The starting design is a 75-residue minibinder that lays two helices against a ParB/Sulfiredoxin domain-containing protein from Glycomycetaceae.

Target sequence: MTDYIEQWFYDITPVRRLPTPDELERPDCMVRGISGLRRAWRQRRPTGPKLCCWYHDGSWEDASQIAIGLVEEVTTAGHSGEDLIDAMRDAVRGRGLLGWTDKAVRSLLVGGEPICIGSTADWNNGERYYVGGRHRALAMMQQGVRRTVTMRLELLDSDTGDLIRD

Starting design: MTKDELRLYRIVRAFEAYFEMKKKAGVSGPSESERKEMARELLKQLAKLYKKDPELKKKALKKILDTDFFKELMK

Here is the predicted structure of the unmutated complex.
Amino acid sequence: MTDYIEQWFYDITPVRRLPTPDELERPDCMVRGISGLRRAWRQRRPTGPKLCCWYHDGSWEDASQIAIGLVEEVTTAGHSGEDLIDAMRDAVRGRGLLGWTDKAVRSLLVGGEPICIGSTADWNNGERYYVGGRHRALAMMQQGVRRTVTMRLELLDSDTGDLIRD
Amino acid sequence: MTKDELRLYRIVRAFEAYFEMKKKAGVSGPSESERKEMARELLKQLAKLYKKDPELKKKALKKILDTDFFKELMK
């Protein structure tokens, strides 16, 4: 029997490629359950921070750009596997971020609640789905964020280190 | 492990590993709304997988429904 190991990866992900966040339990300011027509209309007109709740208290474009830079920094330094999240925690701390931006960046990278995406690979045309992070993804879509950081869990062959495909 | 069993394993492990990451980070346990959202997505993905292979339904449901993780998620 082939043994598997699990490994987290950070991805720099176009927000337009994220699944539509549906059926969320959320405050009124986070539009969900609205027909596709009304939601598409709202998403065509990006907004800045609304200052109504934590998800809308700051700029997700700014937070995403910082998170992307941190992913690039940590990856360029050669960190992977078991050391990856610890190195990321150190890198975030080294930035000295403040306030909402610090909380937002940490939530994407090291806060234990990343935007986590699953994939169906070959069996369902590679459709993506949320394991977690729908509220932040929706806020990013509302603000017109182009790219952000998401996480995925992958299985690796313990002998070769190759990604296991289904 | 069959290809469909591997696909099932990947779906379930992604959700389990997410909760493990929350625990390691010291985040409190899942709220009722978080459990509902994750449960709906997990069941949706399982339904899609079972639609393609109905025999997988019998094996996989027994394994998954008996796990402590799934019981906690469906509270």

The binder's first helix runs past the target's Tyr4, Trp8, Pro114 and Val131, with basic side chains reaching Glu6, Glu113 and Asp166. The second meets the target's Trp123, Glu127, Tyr129 and Arg134. All structures and effects on binding here are computed, not measured. Each design is compared with the reference, the best design so far, initially this one.

## Positions 7 and 18

Is R7E/Y18F predicted to be a favourable change for binding? It is neutral, and the reference stays. The binder's Arg7 loses its salt bridge to the target's Asp166, but glutamate keeps contact with Trp123 and adds a hydrogen bond to it. Phe18 keeps the packing of Tyr18, although without a hydroxyl it cannot hydrogen-bond to the target's Pro114 backbone. Either these losses matter little or the new bond offsets them.

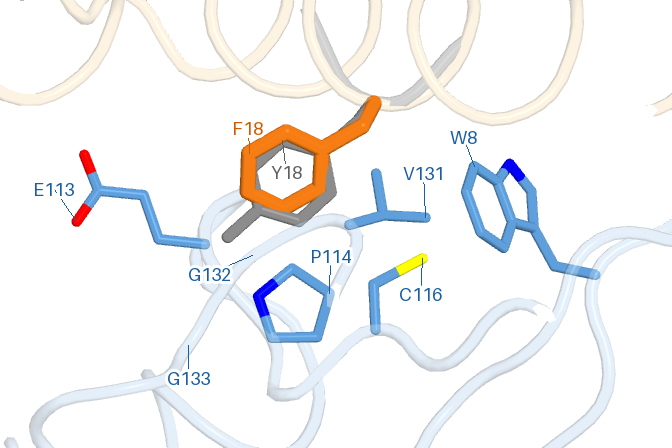
Y18F near the target's Glu113, Pro114, Cys116 and Val131, with the old side chain gray, the new one orange and target residues blue. Dashes in these pictures mark polar contacts in a single prediction; the description keeps to bonds found in a majority of the models.

## Positions 37 and 49

Is E37K/L49F likely to make the binder stickier? No, it is predicted to be less sticky. The binder's Glu37 only grazes the target's Glu25, Arg134 and His135, while lysine rests against Glu25 without a salt bridge. Phe49 lies on the target's Trp123, as leucine does. These contacts do not explain the decline.

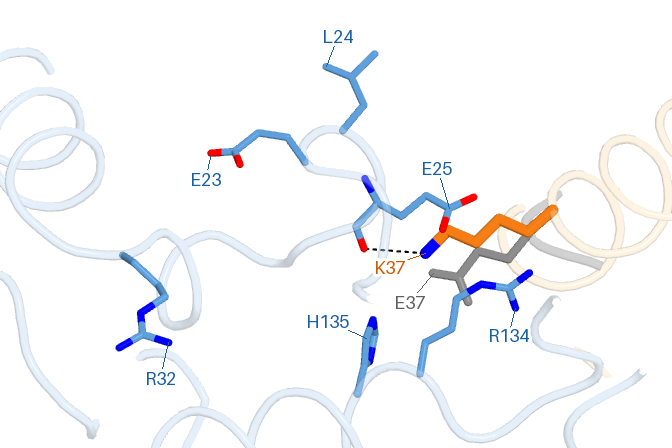
E37K beside the target's Glu25, Arg134 and His135.

## Position 4

Is D4N expected to enhance or reduce affinity? It is expected to enhance it, and this design becomes the reference. Neither aspartate nor asparagine holds a steady contact with the target. Removing a negative charge may suit a site with so many acidic groups, but that is an inference.

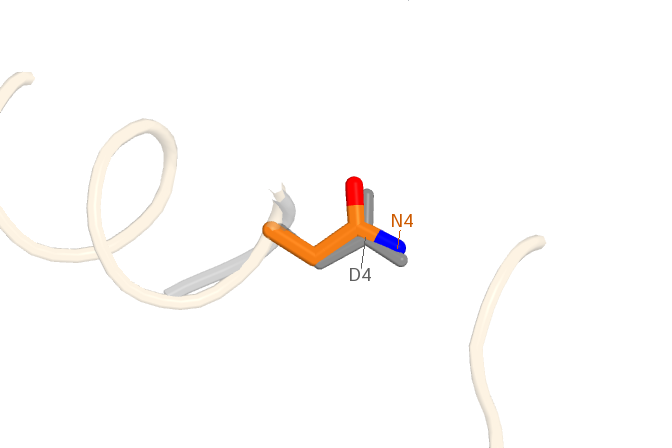
D4N, with no target residue close enough to be drawn.

## Positions 7 and 37

Would R7F/E37D favour binding? No, the prediction is unfavourable. Phe7 lies against the target's Trp123 and Asp166 but cannot replace arginine's salt bridge. Asp37, one carbon shorter than glutamate, still touches the target's Arg134 and now Leu24, but loses a hydrogen bond to His135. Either substitution could be responsible.

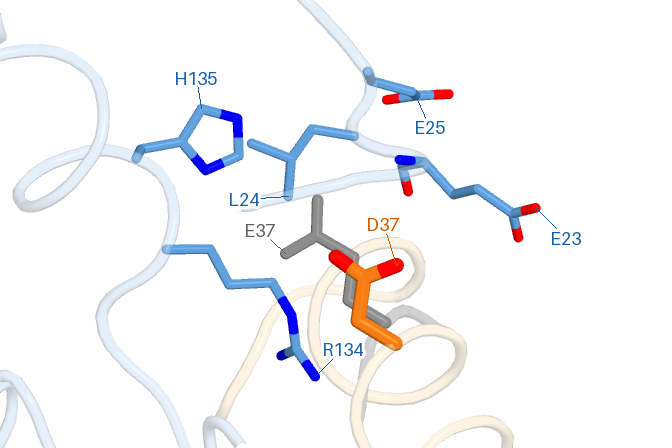
E37D among the target's Leu24, Glu25, Arg134 and His135.

## Positions 7 and 13

Does R7L/R13K make for a stickier binder? No, the modelled grip weakens. Leu7 keeps the contact with the target's Trp123 and gives up the bridge to Asp166. Lys13 preserves arginine's charge and its pairing with the target's Glu6, which makes position 7 the likelier cause.

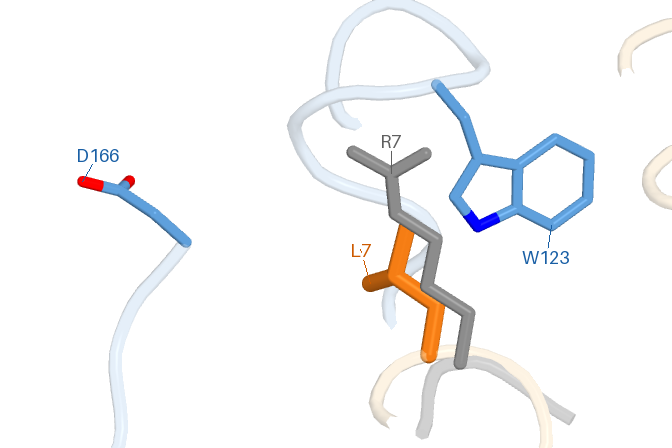
R7L next to the target's Trp123 and Asp166.

## Positions 22 and 38

Should K22Y/M38I raise or lower affinity? It is expected to lower it. The binder's Lys22 lies along the target's Gly112 and Glu113, forming a salt bridge with the latter, whereas uncharged tyrosine keeps only Gly112. Position 38 skims the target as either methionine or isoleucine, so the lost charge pair is the more plausible explanation.

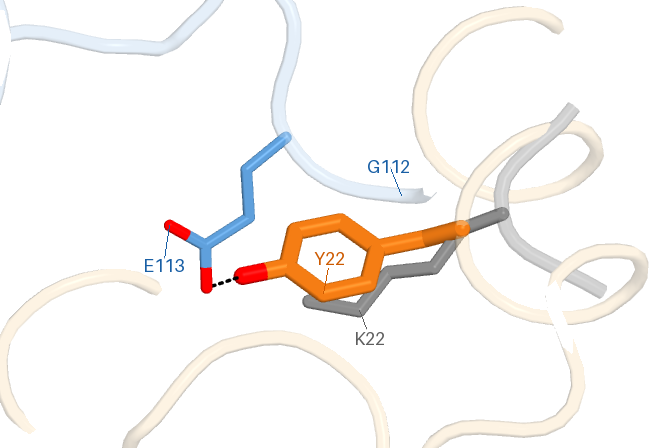
K22Y by the target's Gly112 and Glu113.

## Positions 41 and 52

Is E41N/K52W a favourable change? No, it is computed to be unfavourable. Asn41 removes a charge that sits close to the target's like-charged Glu25, and trades packing on Tyr129 for a hydrogen bond to the Tyr130 backbone. Trp52 still touches the target's Trp123, but loses lysine's hydrogen bond to that backbone and its contact with Asn124. The new interactions apparently do not repay the old.

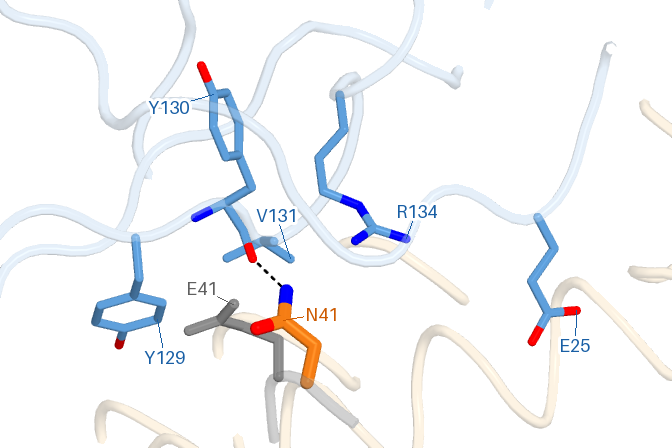
E41N near the target's Glu25, Tyr129, Tyr130 and Arg134.

## Positions 7 and 41

Is R7H/E41K likely to tighten the binder's hold? No, the predicted hold is far weaker. His7 offers the target's Asp166 a hydrogen bond in place of a salt bridge. Lys41 leaves the target's Tyr129 and brings its positive charge up against Arg134, where repulsion is likely. The binder's Lys48 and Lys52 also lose contact with Trp123, suggesting a wider disturbance of the second helix.

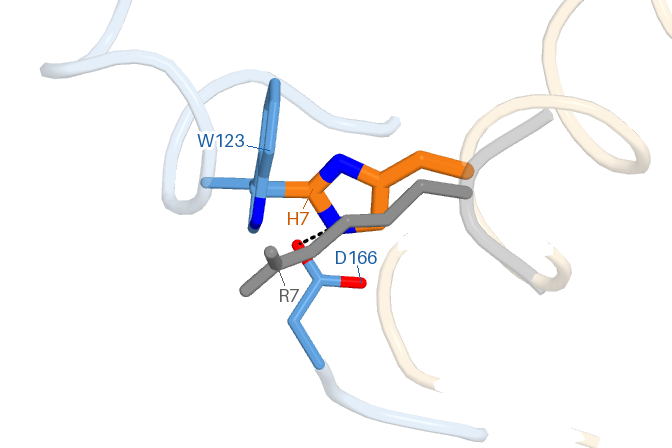
R7H beside the target's Trp123 and Asp166.

## Positions 32 and 67

Will E32K/T67S enhance affinity or reduce it? It is expected to enhance it, and both substitutions join D4N in the new reference. Neither position, one in the binder's second helix and one in a loop, touches the target steadily before or after. E32K makes the binder more positive, as D4N does, so longer-range attraction is possible, though its effect cannot be separated from that of T67S.

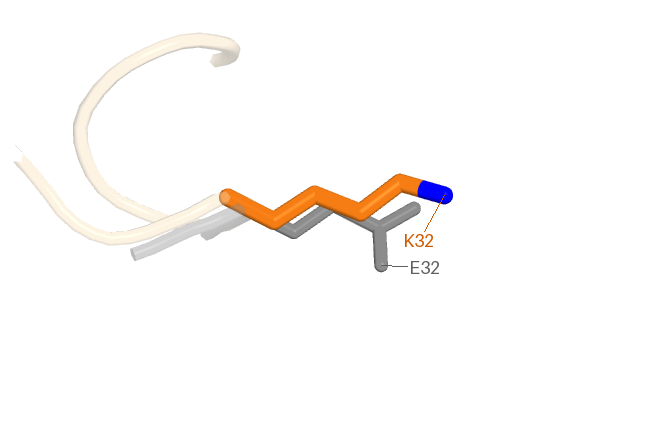
E32K, with no target residue near enough to be shown.

## Positions 18 and 45

Does Y18S/Q45S favour binding? No, the prediction is strongly unfavourable. The binder's Tyr18 covers the target's Pro114, Cys116, Val131 and Gly132, while little serine merely brushes Trp8 and Val131. Ser45 keeps glutamine's contact with the target's Tyr129. Since the design with Phe18 holds level, the missing ring probably matters more than the missing hydrogen bond to Pro114.

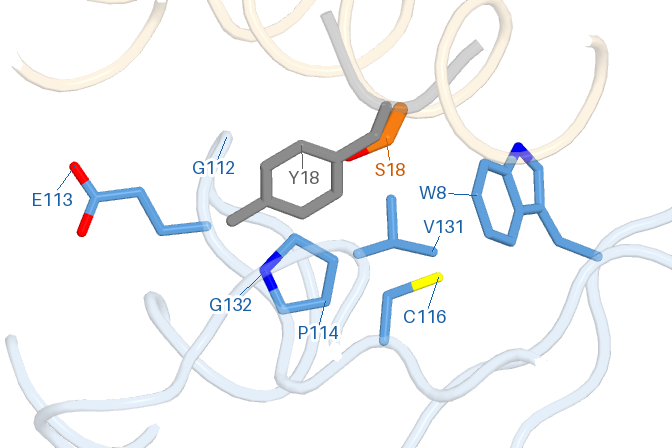
Y18S facing the target's Trp8, Pro114, Cys116 and Val131.

## Positions 7 and 17

Is the binder likely to be stickier with R7K/A17R? No, less sticky, by prediction. Lys7 keeps arginine's charge yet loses both the packing on the target's Trp123 and the bridge to Asp166, perhaps because it is shorter. Arg17 retains alanine's contact with the target's Trp8, adding Leu153 and a salt bridge to Glu6. Even with those gains, the pair falls short.

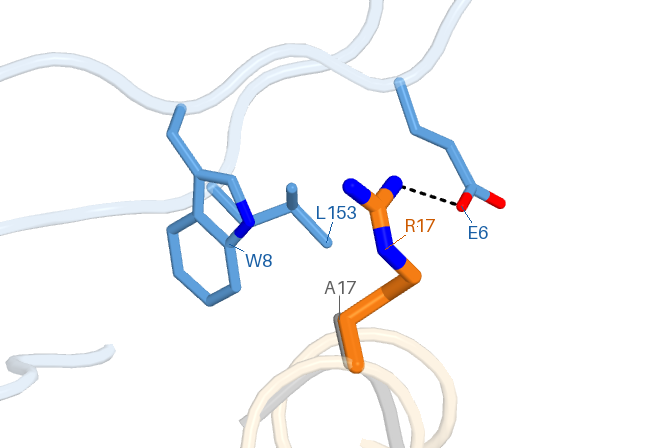
A17R near the target's Glu6, Trp8 and Leu153.

## Positions 21 and 48

Is M21Q/K48H expected to raise or reduce affinity? It is expected to reduce it. The binder's Met21 spans the target's Trp8, Gly112 and Pro114, but the more polar glutamine keeps only Trp8. His48 stays on the target's Trp123 and loses lysine's salt bridge to Glu127. Both the nonpolar packing and the charge pair may contribute.

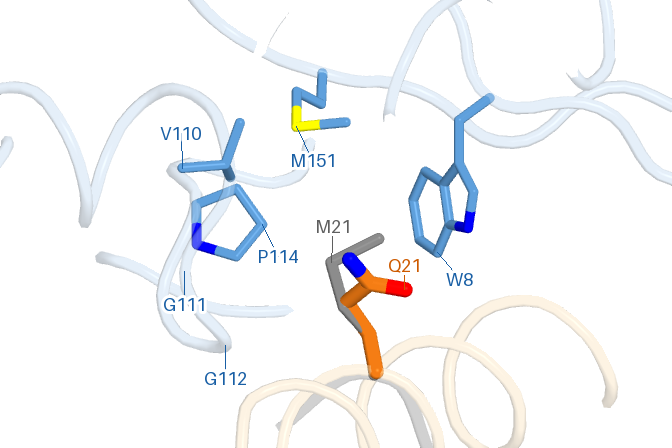
M21Q by the target's Trp8, Gly112 and Pro114.

## Positions 10 and 17

Would R10Y/A17N be favourable for binding? No, it is modelled as unfavourable. Tyr10 stays on the target's Leu155, but exchanges arginine's salt bridge to Glu154 and hydrogen bond to the Ile164 backbone for contact with Ser119 and a bond to the Leu153 backbone. Asn17 keeps the target's Trp8, reaches Leu153 and hydrogen-bonds to Glu6. Losing Arg10 may be the cost, although enlarging Ala17 could also hurt.

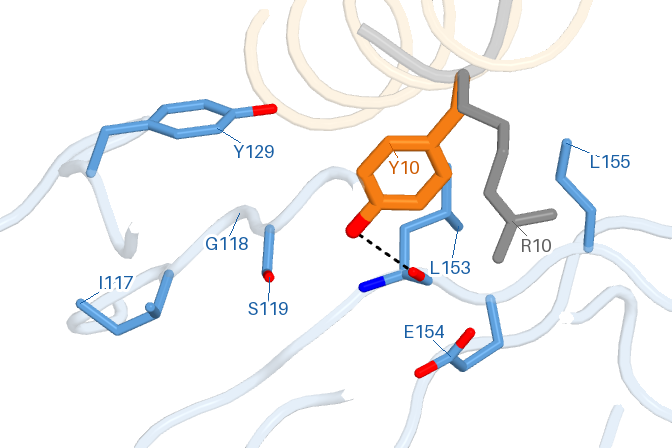
R10Y among the target's Ser119, Leu153, Glu154 and Leu155.

## Position 7

Does R7L alone make the binder stickier? No, predicted binding weakens. Leucine touches the target's Trp123 and Asp166, as arginine does, but forms no salt bridge, and the binder's Arg10 pairing with Asp166 does not rescue the design. Here the loss belongs to one substitution. Yet the design with Glu7 holds level without that bridge, so a well-placed polar interaction may matter more than positive charge itself.

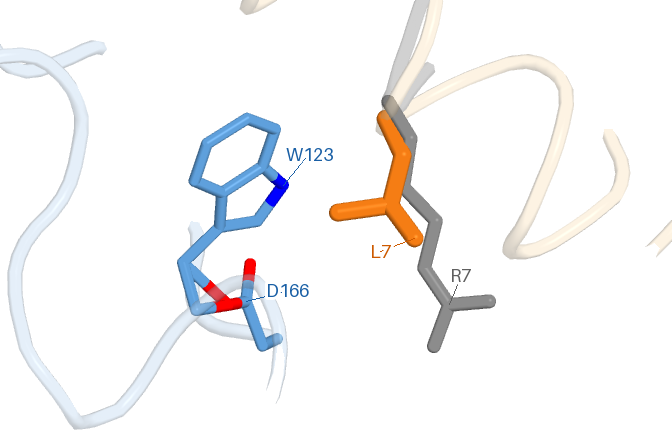
R7L against the target's Trp123 and Asp166.

## Positions 13 and 52

Is R13P/K52L expected to enhance or reduce affinity? It is expected to reduce it greatly. Pro13 loses arginine's salt bridge to the target's Glu6 and, lacking a backbone NH, may distort the binder's first helix. Leu52 stays on the target's Trp123 but, like tryptophan, forfeits the backbone hydrogen bond and the Asn124 contact. The blame cannot be divided between them.

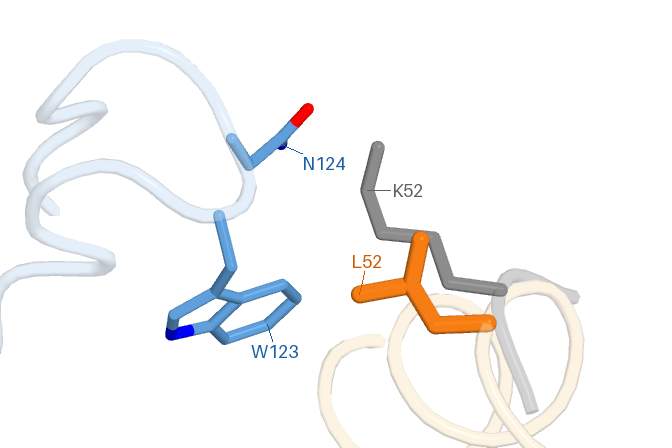
K52L beside the target's Trp123 and Asn124.

## What the target wants

The best design carries D4N/E32K/T67S and is predicted to bind far better than the start, with a confidently modelled interface.

Final design: MTKNELRLYRIVRAFEAYFEMKKKAGVSGPSKSERKEMARELLKQLAKLYKKDPELKKKALKKILDSDFFKELMK

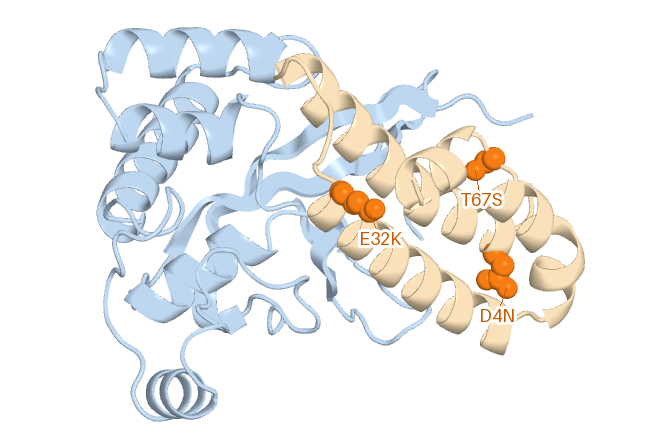
The final complex, with the target pale blue, the binder pale orange and side chains that differ from the start as orange spheres.

The predictions favour keeping the original contact residues, though most evidence comes from paired substitutions. On the binder's first helix, that means an aromatic ring at position 18 over the target's Pro114 and Val131, with nonpolar Met21 and small Ala17 against Trp8. Around these, long basic side chains meet the target's acids: Arg7 with Asp166, Arg10 with Glu154, Arg13 with Glu6 and Lys22 with Glu113.

On the second helix, the models favour Glu37 beside the target's Glu25, Glu41 by Tyr129 and Arg134, and Lys48, Leu49 and Lys52 around Trp123, where the lysines also bind Glu127 and the Trp123 backbone.

They argue against shrinking position 18, putting proline in the first helix, placing a positive charge at 41, or making positions 7 and 52 hydrophobic. Both predicted gains come from outside the interface, in designs that shed an acidic side chain while leaving the contact residues in place.